Sequence edits in a minibinder against a DinB family protein

The target is a DinB family protein from Bacillales, and the sequence used may be one domain of it.

Target sequence: MTLGELALHVAGWNDVFVSMVKTEELTPPDFPEYKTMGDVRETVKAFTEKTKAAYELLTDAELEDENNSLHPKLQGPKKRYLTAMYDHEIHHKGQLFVYARMAGVKEVPFFR

Starting design: SSSLEKYADLFAELKKKNKGDFGSYGLLILEAFLTQYEMRVERGIKIENDEEEKKIFEELYDIVEKIINQ

Predicted starting complex, target first:
Amino acid sequence: MTLGELALHVAGWNDVFVSMVKTEELTPPDFPEYKTMGDVRETVKAFTEKTKAAYELLTDAELEDENNSLHPKLQGPKKRYLTAMYDHEIHHKGQLFVYARMAGVKEVPFFR
Amino acid sequence: SSSLEKYADLFAELKKKNKGDFGSYGLLILEAFLTQYEMRVERGIKIENDEEEKKIFEELYDIVEKIINQ
């Protein structure tokens, strides 16, 4: 995975997890192929706008409703989709640390 | 007015320093994290306590800064 692909993964999966409160679908984001940094920036922007719209539709009451996920790690209240999103963000933060070490950064914090 | 709002000015400074694509992708990732935090605060949704979220973001910011300054 390239660093550009990592940027797309983070932004795209954030949109999927937030949207899952309503859809309950674990469908991978549509990752277009890209050639330039500008392509990545535009796609990240598009995912970000979808994420903001999805947050605006959420209610406190629905987050406590039991979800219908068939994935054991996602089962629980609908808020679990947001905590899964947070767990996924932390995972990709760890991948960025690996990329930094591979690029020669010497003082990368120990974090899984 | 979140505990992470002070990083908006720091992002602007990192963008000015950045000379390469590696830093640019790092900045996009950092922006995605900040967006999630800001939207949760705006909507009153708390997933993690403020100190843990701040610590995680500060570590991410520091790594992106080191990539850019390398």
């Amino acid at each position: 995975m390239t660093l550009g692909e990592l940027a797309l993964h983070v932004a795209g999966w954030n949109d999927v997890f937030v949207s899952m409160v309503k859809t309950e679908e674990l469908t991978p984001p549509d990752f277009p192929e890209y050639k330039t940094m500008g392509d990545v920036r535009e796609t990240v922007k598009a995912f970000t706008e979808k994420t903001k719209a999805a947050y605006e539709l959420l209610t406190d009451a629905e987050l406590e409703d039991e979800n219908n996920s068939l994935h054991p790690k996602l089962q629980g209240p609908k808020k679990r989709y947001l905590t899964a999103m947070y767990d996924h963000e932390i995972h990709h933060k760890g991948q960025l640390f690996v990329y930094a070490r591979m690029a020669g950064v010497k003082e990368v914090p120990f974090f899984r | 007015s979140s505990s992470l709002e002070k990083y908006a000015d720091l992002f602007a400074e990192l963008k000015k320093k950045n000379k390469g694509d590696f830093g640019s992708y790092g900045l996009l990732i950092l922006e995605a994290f900040l967006t999630q935090y800001e939207m949760r605060v705006e909507r009153g949704i708390k997933i993690e306590n403020d100190e843990e979220e701040k610590k995680i973001f500060e570590e991410l910011y520091d790594i992106v800064e080191k990539i850019i300054n390398q």

Nothing here was measured in a binding experiment: the structures and the effects of the edits are both computed by a structure prediction model.

The first candidate applies Y25T + F33K + M39Q to the starting design and is predicted to be strongly harmful, so the starting design remains the working design. All three residues sit on binder helix 2. Y25 lies against target L3, G4, M37 and V40, F33 against target V10 and E89, and M39 against target K52 and Y55. With the edits, the model no longer settles on a placement for the binder, so no new contacts can be read. A likely reason is that three large, mostly apolar side chains give way to smaller or more polar ones, though the edits cannot be separated.

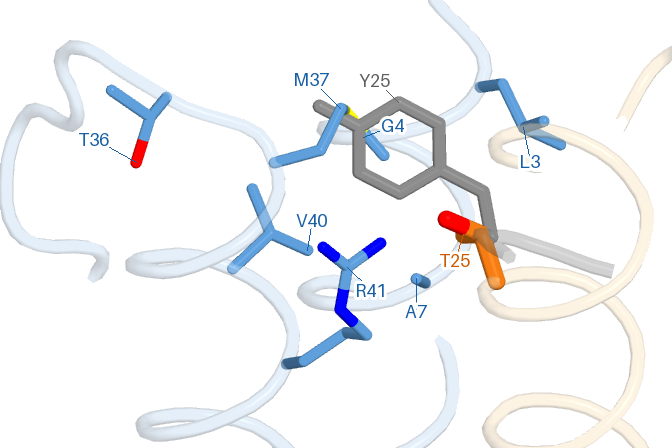
Y25T in close-up, with the old side chain gray, the new one orange and target residues including L3, G4, M37 and V40 blue. These views use one predicted model apiece and draw its polar contacts as dashes; a bond that most other predictions lack is treated as absent in the text.

The second candidate carries F22W + Q36E + K46L, and its predicted affinity decreases; the working design stays as it was. On helix 2, W22 keeps the contacts of F22 with target L3 and A103 and adds Y99. Q36, also on helix 2, hydrogen-bonds to target Y55 and touches N14 and M85. E36 loses Y55 and comes close to target E89. In the loop after helix 2, neither K46 nor L46 holds a lasting contact. The repulsion expected between E36 and target E89 may contribute, but the whole pose also shifts.

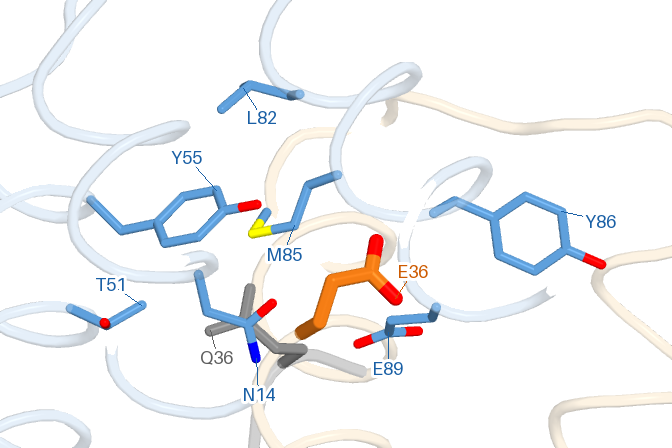
Q36E in close-up, with target residues including N14, Y55, M85 and E89.

S24T + I63M + K66E make up the third candidate, which is predicted to be harmful and is not carried forward. T24, on helix 2, still rests on target M37 as S24 does. On helix 3, I63 sits against target L96 and F97, whereas M63 reaches V105 instead. K66 touches target V105 and hydrogen-bonds to the backbone of E107; E66 does neither. Elsewhere, binder E59 loses its salt bridge with target K93. The lost polar contacts of helix 3 may account for the decline, without showing which edit matters most.

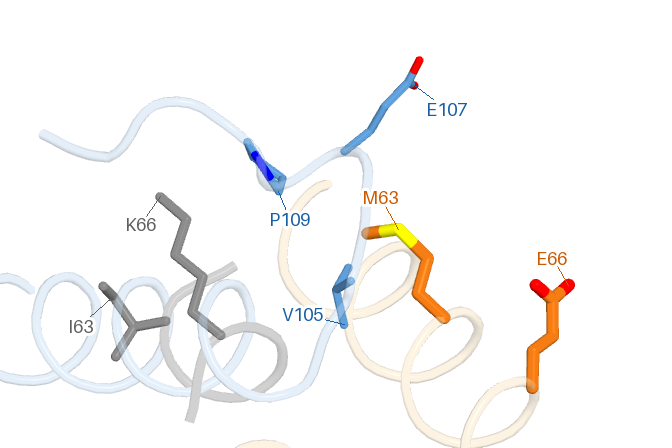
I63M and K66E in close-up, the old binder laid onto the new pose, with target V105, E107 and P109.

In the fourth candidate the edits are K6E + G26I + E31Y. Predicted affinity increases, and the three become part of the working design. On helix 2, G26 only brushes target L3, while I26 lies against L3, L96 and Y99. E31 has no lasting partner, but Y31 settles on target V44 and T48. Residue 6, on helix 1, touches nothing in either form. The pose shifts, and some contacts of Q36, R43 and I45 are lost. The added apolar and aromatic surface on helix 2 plausibly outweighs them.

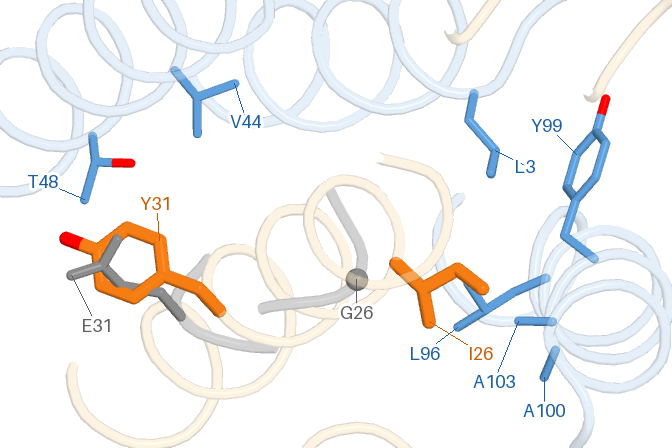
G26I and E31Y in close-up, with target residues including L3, V44, T48, L96 and Y99.

The fifth candidate tests Y25F + L30R, which together are predicted to be strongly harmful; the working design does not change. Both residues lie on helix 2. Y25 rests on target L3, G4, M37 and V40, and L30 on target L96. The model finds no dependable placement with the edits in place. A charged arginine is a poor substitute for leucine beside apolar L96, which may be part of the cause. Y25F removes only a hydroxyl, and its own share remains unknown.

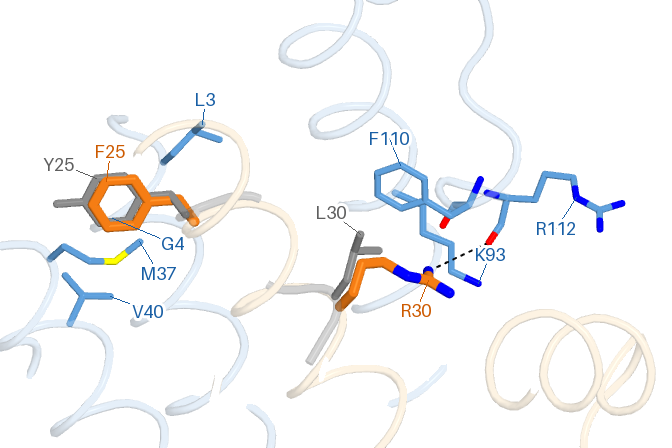
Y25F and L30R in close-up, with target residues including L3, G4, M37 and V40.

F22A + Q36I, both on helix 2, form the sixth candidate. The pair is predicted to be helpful and enters the working design. F22 lies against target L3, Y99, M102 and A103, and A22 merely grazes L3 and A103. Q36 touches target N14, M85 and E89 and hydrogen-bonds to Y55; I36 instead rests on T51 and Y55. On paper this is a loss of contact at both positions, so the contacts do not explain the gain.

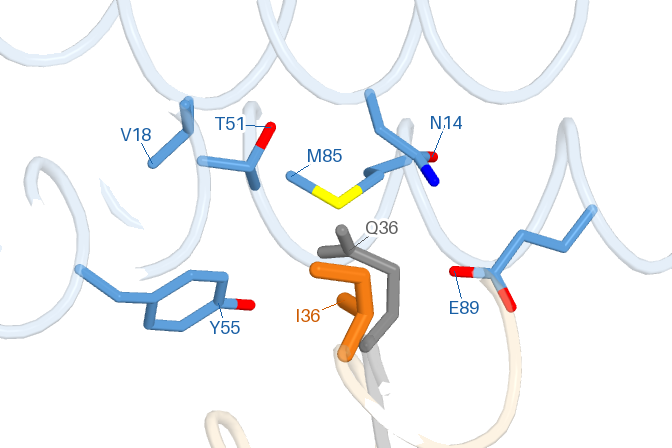
Q36I in close-up, with target residues including N14, T51, Y55, M85 and E89.

The seventh candidate brings in K15T + E59L + L60F and is predicted to be strongly harmful, leaving the working design in place. Residue 15, on helix 1, is idle before and after. On helix 3, E59 touches target P109, and L60 sits among target L96, F97, A100 and V105; L59 and F60 hold nothing. As the pose shifts, helix 1 gains ground, with Y7 reaching target K93, L10 reaching F97 and E13 reaching V105. The lost apolar packing of L60 may hurt, but with these gains alongside it, the contacts do not settle the matter.

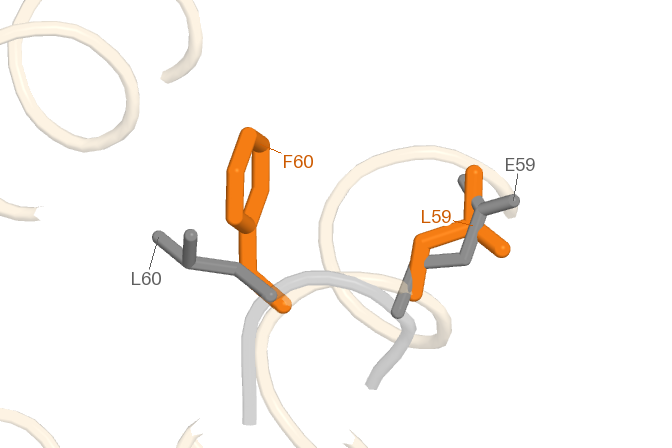
E59L and L60F in close-up, the old binder laid onto the new pose, with no target residue near enough to be drawn.

With L28K + R40I, the eighth candidate shows a large decrease in predicted affinity, and the working design is kept. On helix 2, L28 lies against target M37, V40, R41 and V44, but K28 retains only R41. R40 forms a salt bridge with target E89 and touches Y55 and Y86; I40 touches only L82. Placing a lysine beside target R41 sets like charges together, which probably contributes, as may the lost salt bridge. The pose shifts too, and E6 gains a salt bridge with target K93 that does not rescue the candidate.

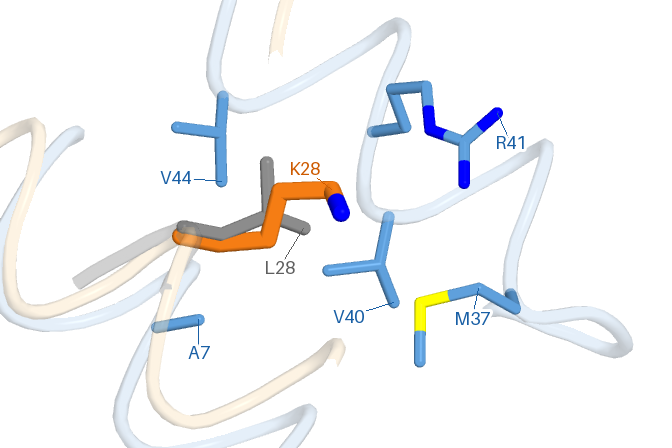
L28K in close-up, with target residues including M37, V40, R41 and V44.

The ninth candidate, R43K + K46G, is predicted to be helpful, and both edits are carried forward. At the end of helix 2, R43 contacts target Y55, L58 and T59, hydrogen-bonds to the backbone of L58 and forms a salt bridge with D60. K43 keeps Y55 and the salt bridge, gains L63, and makes a hydrogen bond to target K79 through its own backbone. In the loop, G46 just brushes target Y86, where K46 has no lasting contact. The pose shifts so that on helix 1, S3 hydrogen-bonds to target K93 and E6 forms a salt bridge with it. That pairing of opposite charges may help, although I26, L30 and I36 each give up a contact.

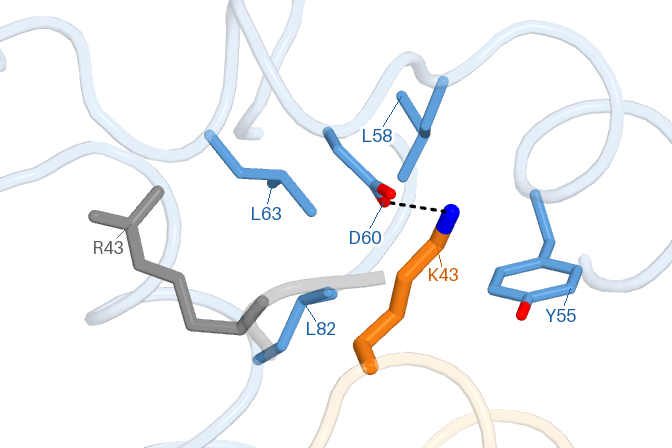
R43K in close-up, the old binder laid onto the new pose, with target residues including Y55, D60 and L63.

The tenth candidate adds Y7N + D9E + I68Y to the working design and is predicted to be strongly harmful, so it is set aside. On helix 1, Y7 hydrogen-bonds to target E89 and rests on K93 and F97, while N7 has only a hydrogen bond to the backbone of K106. D9 forms a salt bridge with target K106 that E9 does not recover, despite having the same charge. On helix 3, I68 touches target K45 and Y68 touches nothing. S3 and E6 also let go of target K93 as the pose shifts. Asparagine is too small to replace the aromatic contacts of Y7, which may be one cause among several.

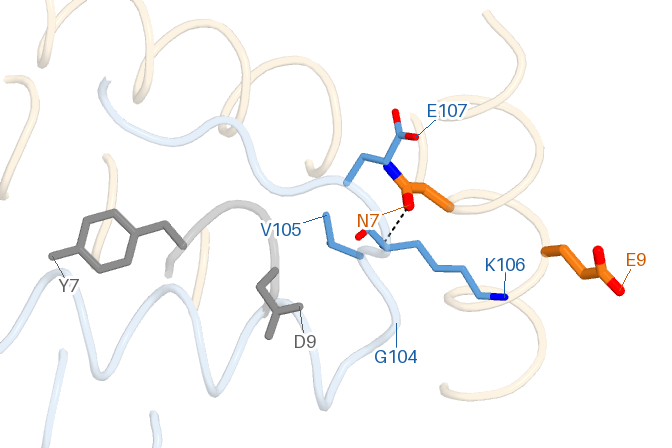
Y7N and D9E in close-up, the old binder laid onto the new pose, with target G104, V105, K106 and E107.

T35L + N49L define the eleventh candidate, whose predicted affinity decreases; the working design stands. T35, on helix 2, rests on target T48 and K52, and L35 keeps both and adds T51. Residue 49, in a loop, is without a lasting partner in either form. Elsewhere, E42 loses its hydrogen bond to target Y55. Leucine gains contact here, but with largely polar neighbors, which may be why the extra touch brings no benefit.

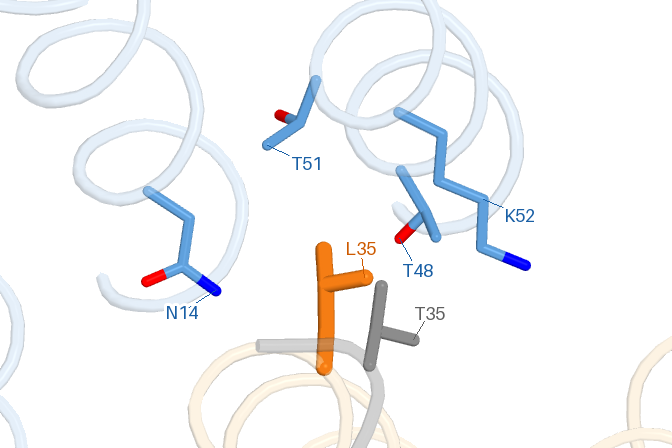
T35L in close-up, with target N14, T48, T51 and K52.

A8L + T35L, the twelfth candidate, is likewise predicted to be harmful and goes no further. L35 again touches target T48, T51 and K52, and E42 again loses target Y55. A8, on helix 1, has no lasting contact, nor does L8. The same polar surroundings may again disfavor leucine at position 35, though a second edit accompanies it here as well.

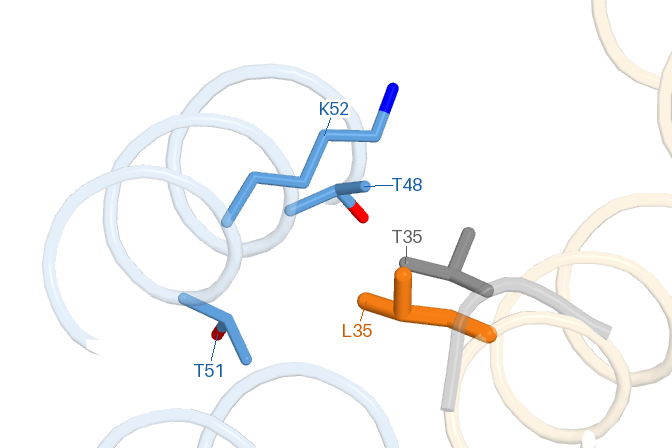
T35L in close-up, with target T48, T51 and K52.

The thirteenth candidate combines L10K + E13L on helix 1 and is predicted to be strongly harmful, so the working design is retained. L10 sits against target L96, F97 and K106, and E13 against target V105. K10 and L13 hold none of these, and S3 and E6 lose target K93 as the pose shifts. A lysine fits poorly beside apolar L96 and F97 and positively charged K106, a probable part of the cause.

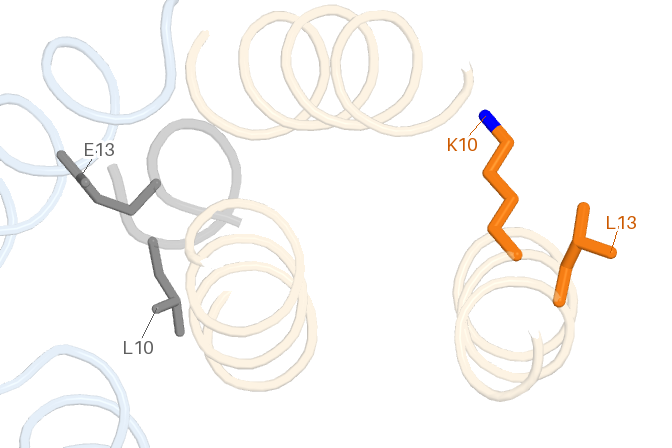
L10K and E13L in close-up, the old binder laid onto the new pose, with no target residue near enough to be drawn.

I29L + F33Y, both on helix 2, give the fourteenth candidate. It is predicted to be strongly harmful and leaves the working design untouched. L29 keeps target L6, A7 and L96 and adds V10. Y33 keeps target V10, E89, K93 and L96, loses H92, and gains a hydrogen bond to the backbone of K93. On helix 1, S3 no longer rests on target K93, and L14 and K17 leave V105. These modest changes do not explain so large a drop.

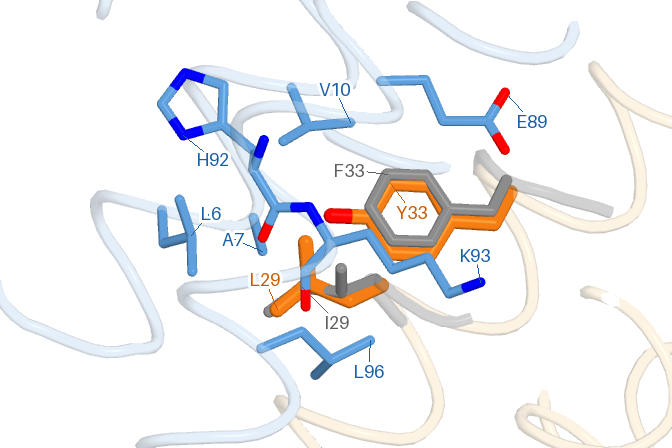
I29L and F33Y in close-up, with target residues including L6, A7, V10, E89, K93 and L96.

In the fifteenth candidate, D9T + E42T lower the predicted affinity, and the working design is unchanged. On helix 1, D9 forms a salt bridge with target K106, whereas T9 only brushes E107. On helix 2, E42 hydrogen-bonds to target Y55 and T42 reaches nothing. Threonine has no charge with which to hold K106, which may explain part of the loss.

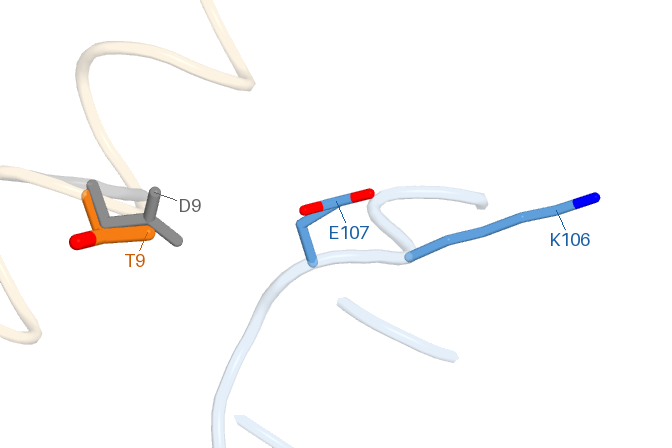
D9T in close-up, with target K106 and E107.

The sixteenth candidate carries D9N + I26Y and is predicted to be strongly harmful; it is not adopted. N9 has no lasting contact in place of the salt bridge from D9 to target K106. On helix 2, I26 rests on target L3, L96 and A100, and Y26 keeps only L96. S3 and E6 also lose target K93, while Y7 turns to P109 and the backbone of R112. The missing charge at position 9 is a plausible contributor, but the two edits cannot be told apart.

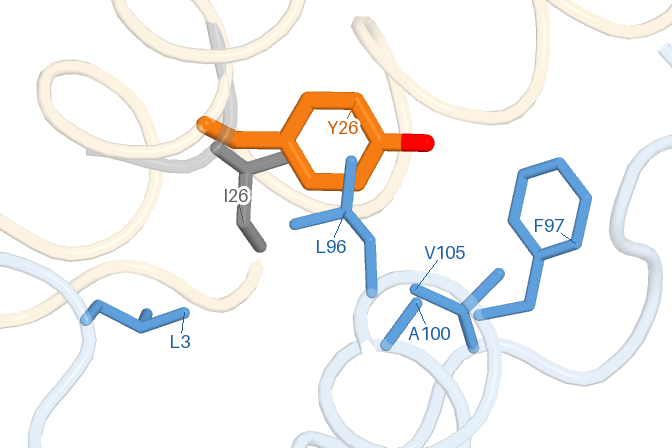
I26Y in close-up, with target L3, L96, F97, A100 and V105.

The seventeenth candidate tries D21E + A32N on helix 2, and predicted affinity decreases, so the working design holds. E21 touches target M37 just as D21 does. A32 rests on target A11 and hydrogen-bonds to N14 through its backbone; N32 keeps A11 and hydrogen-bonds to both N14 and T48 with its side chain. F33 loses target L96 and K19 loses G104. The added hydrogen bond does not pay off in the prediction, and the contacts offer no clear reason.

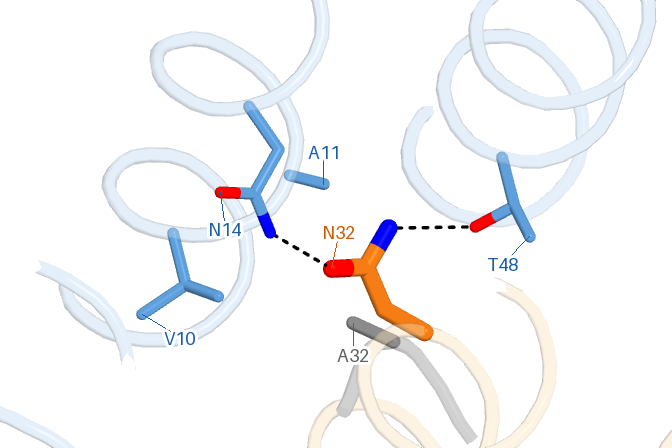
A32N in close-up, with target V10, A11, N14 and T48.

The best design overall is therefore the ninth candidate, which contains K6E, F22A, G26I, E31Y, Q36I, R43K and K46G. Its predicted affinity is far higher than that of the starting design, and its modelled interface is confident.

Final design: SSSLEEYADLFAELKKKNKGDAGSYILLILYAFLTIYEMRVEKGIGIENDEEEKKIFEELYDIVEKIINQ

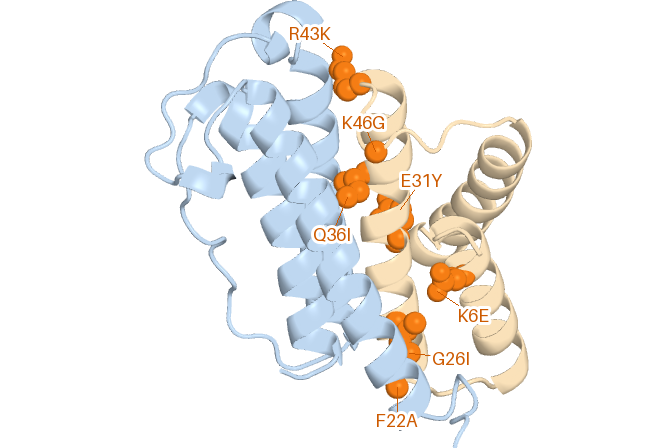
The whole final complex, with the target pale blue, the binder pale orange and the side chains that differ from the starting design shown as orange spheres.

For this target, the predictions favor a binder whose helix 2 carries most of the interface, with helix 1 alongside it. Helix 2 needs apolar or aromatic side chains at Y25, I26, L28, I29 and F33, facing target residues such as L3, L6, M37, V40 and L96. Every edit tried at Y25 and F33 comes with a large predicted loss, even the small changes Y25F and F33Y, but always in company with other edits. At position 36, isoleucine belongs to a helpful pair and glutamate, near target E89, to a harmful set. Charge is favored where it meets its opposite: E6 with target K93, D9 with K106, R40 with E89 and K43 with D60. At position 9, glutamate, asparagine and threonine all lose the salt bridge in candidates predicted to be worse, so aspartate looks the safest choice. L10 appears to need an apolar side chain, and T35 seems better left as threonine than made leucine. The edits to avoid are lysine or arginine in place of the apolar residues of helices 1 and 2, and extra contacts or hydrogen bonds pursued for their own sake. Because every candidate combines edits, these preferences remain provisional for any single position.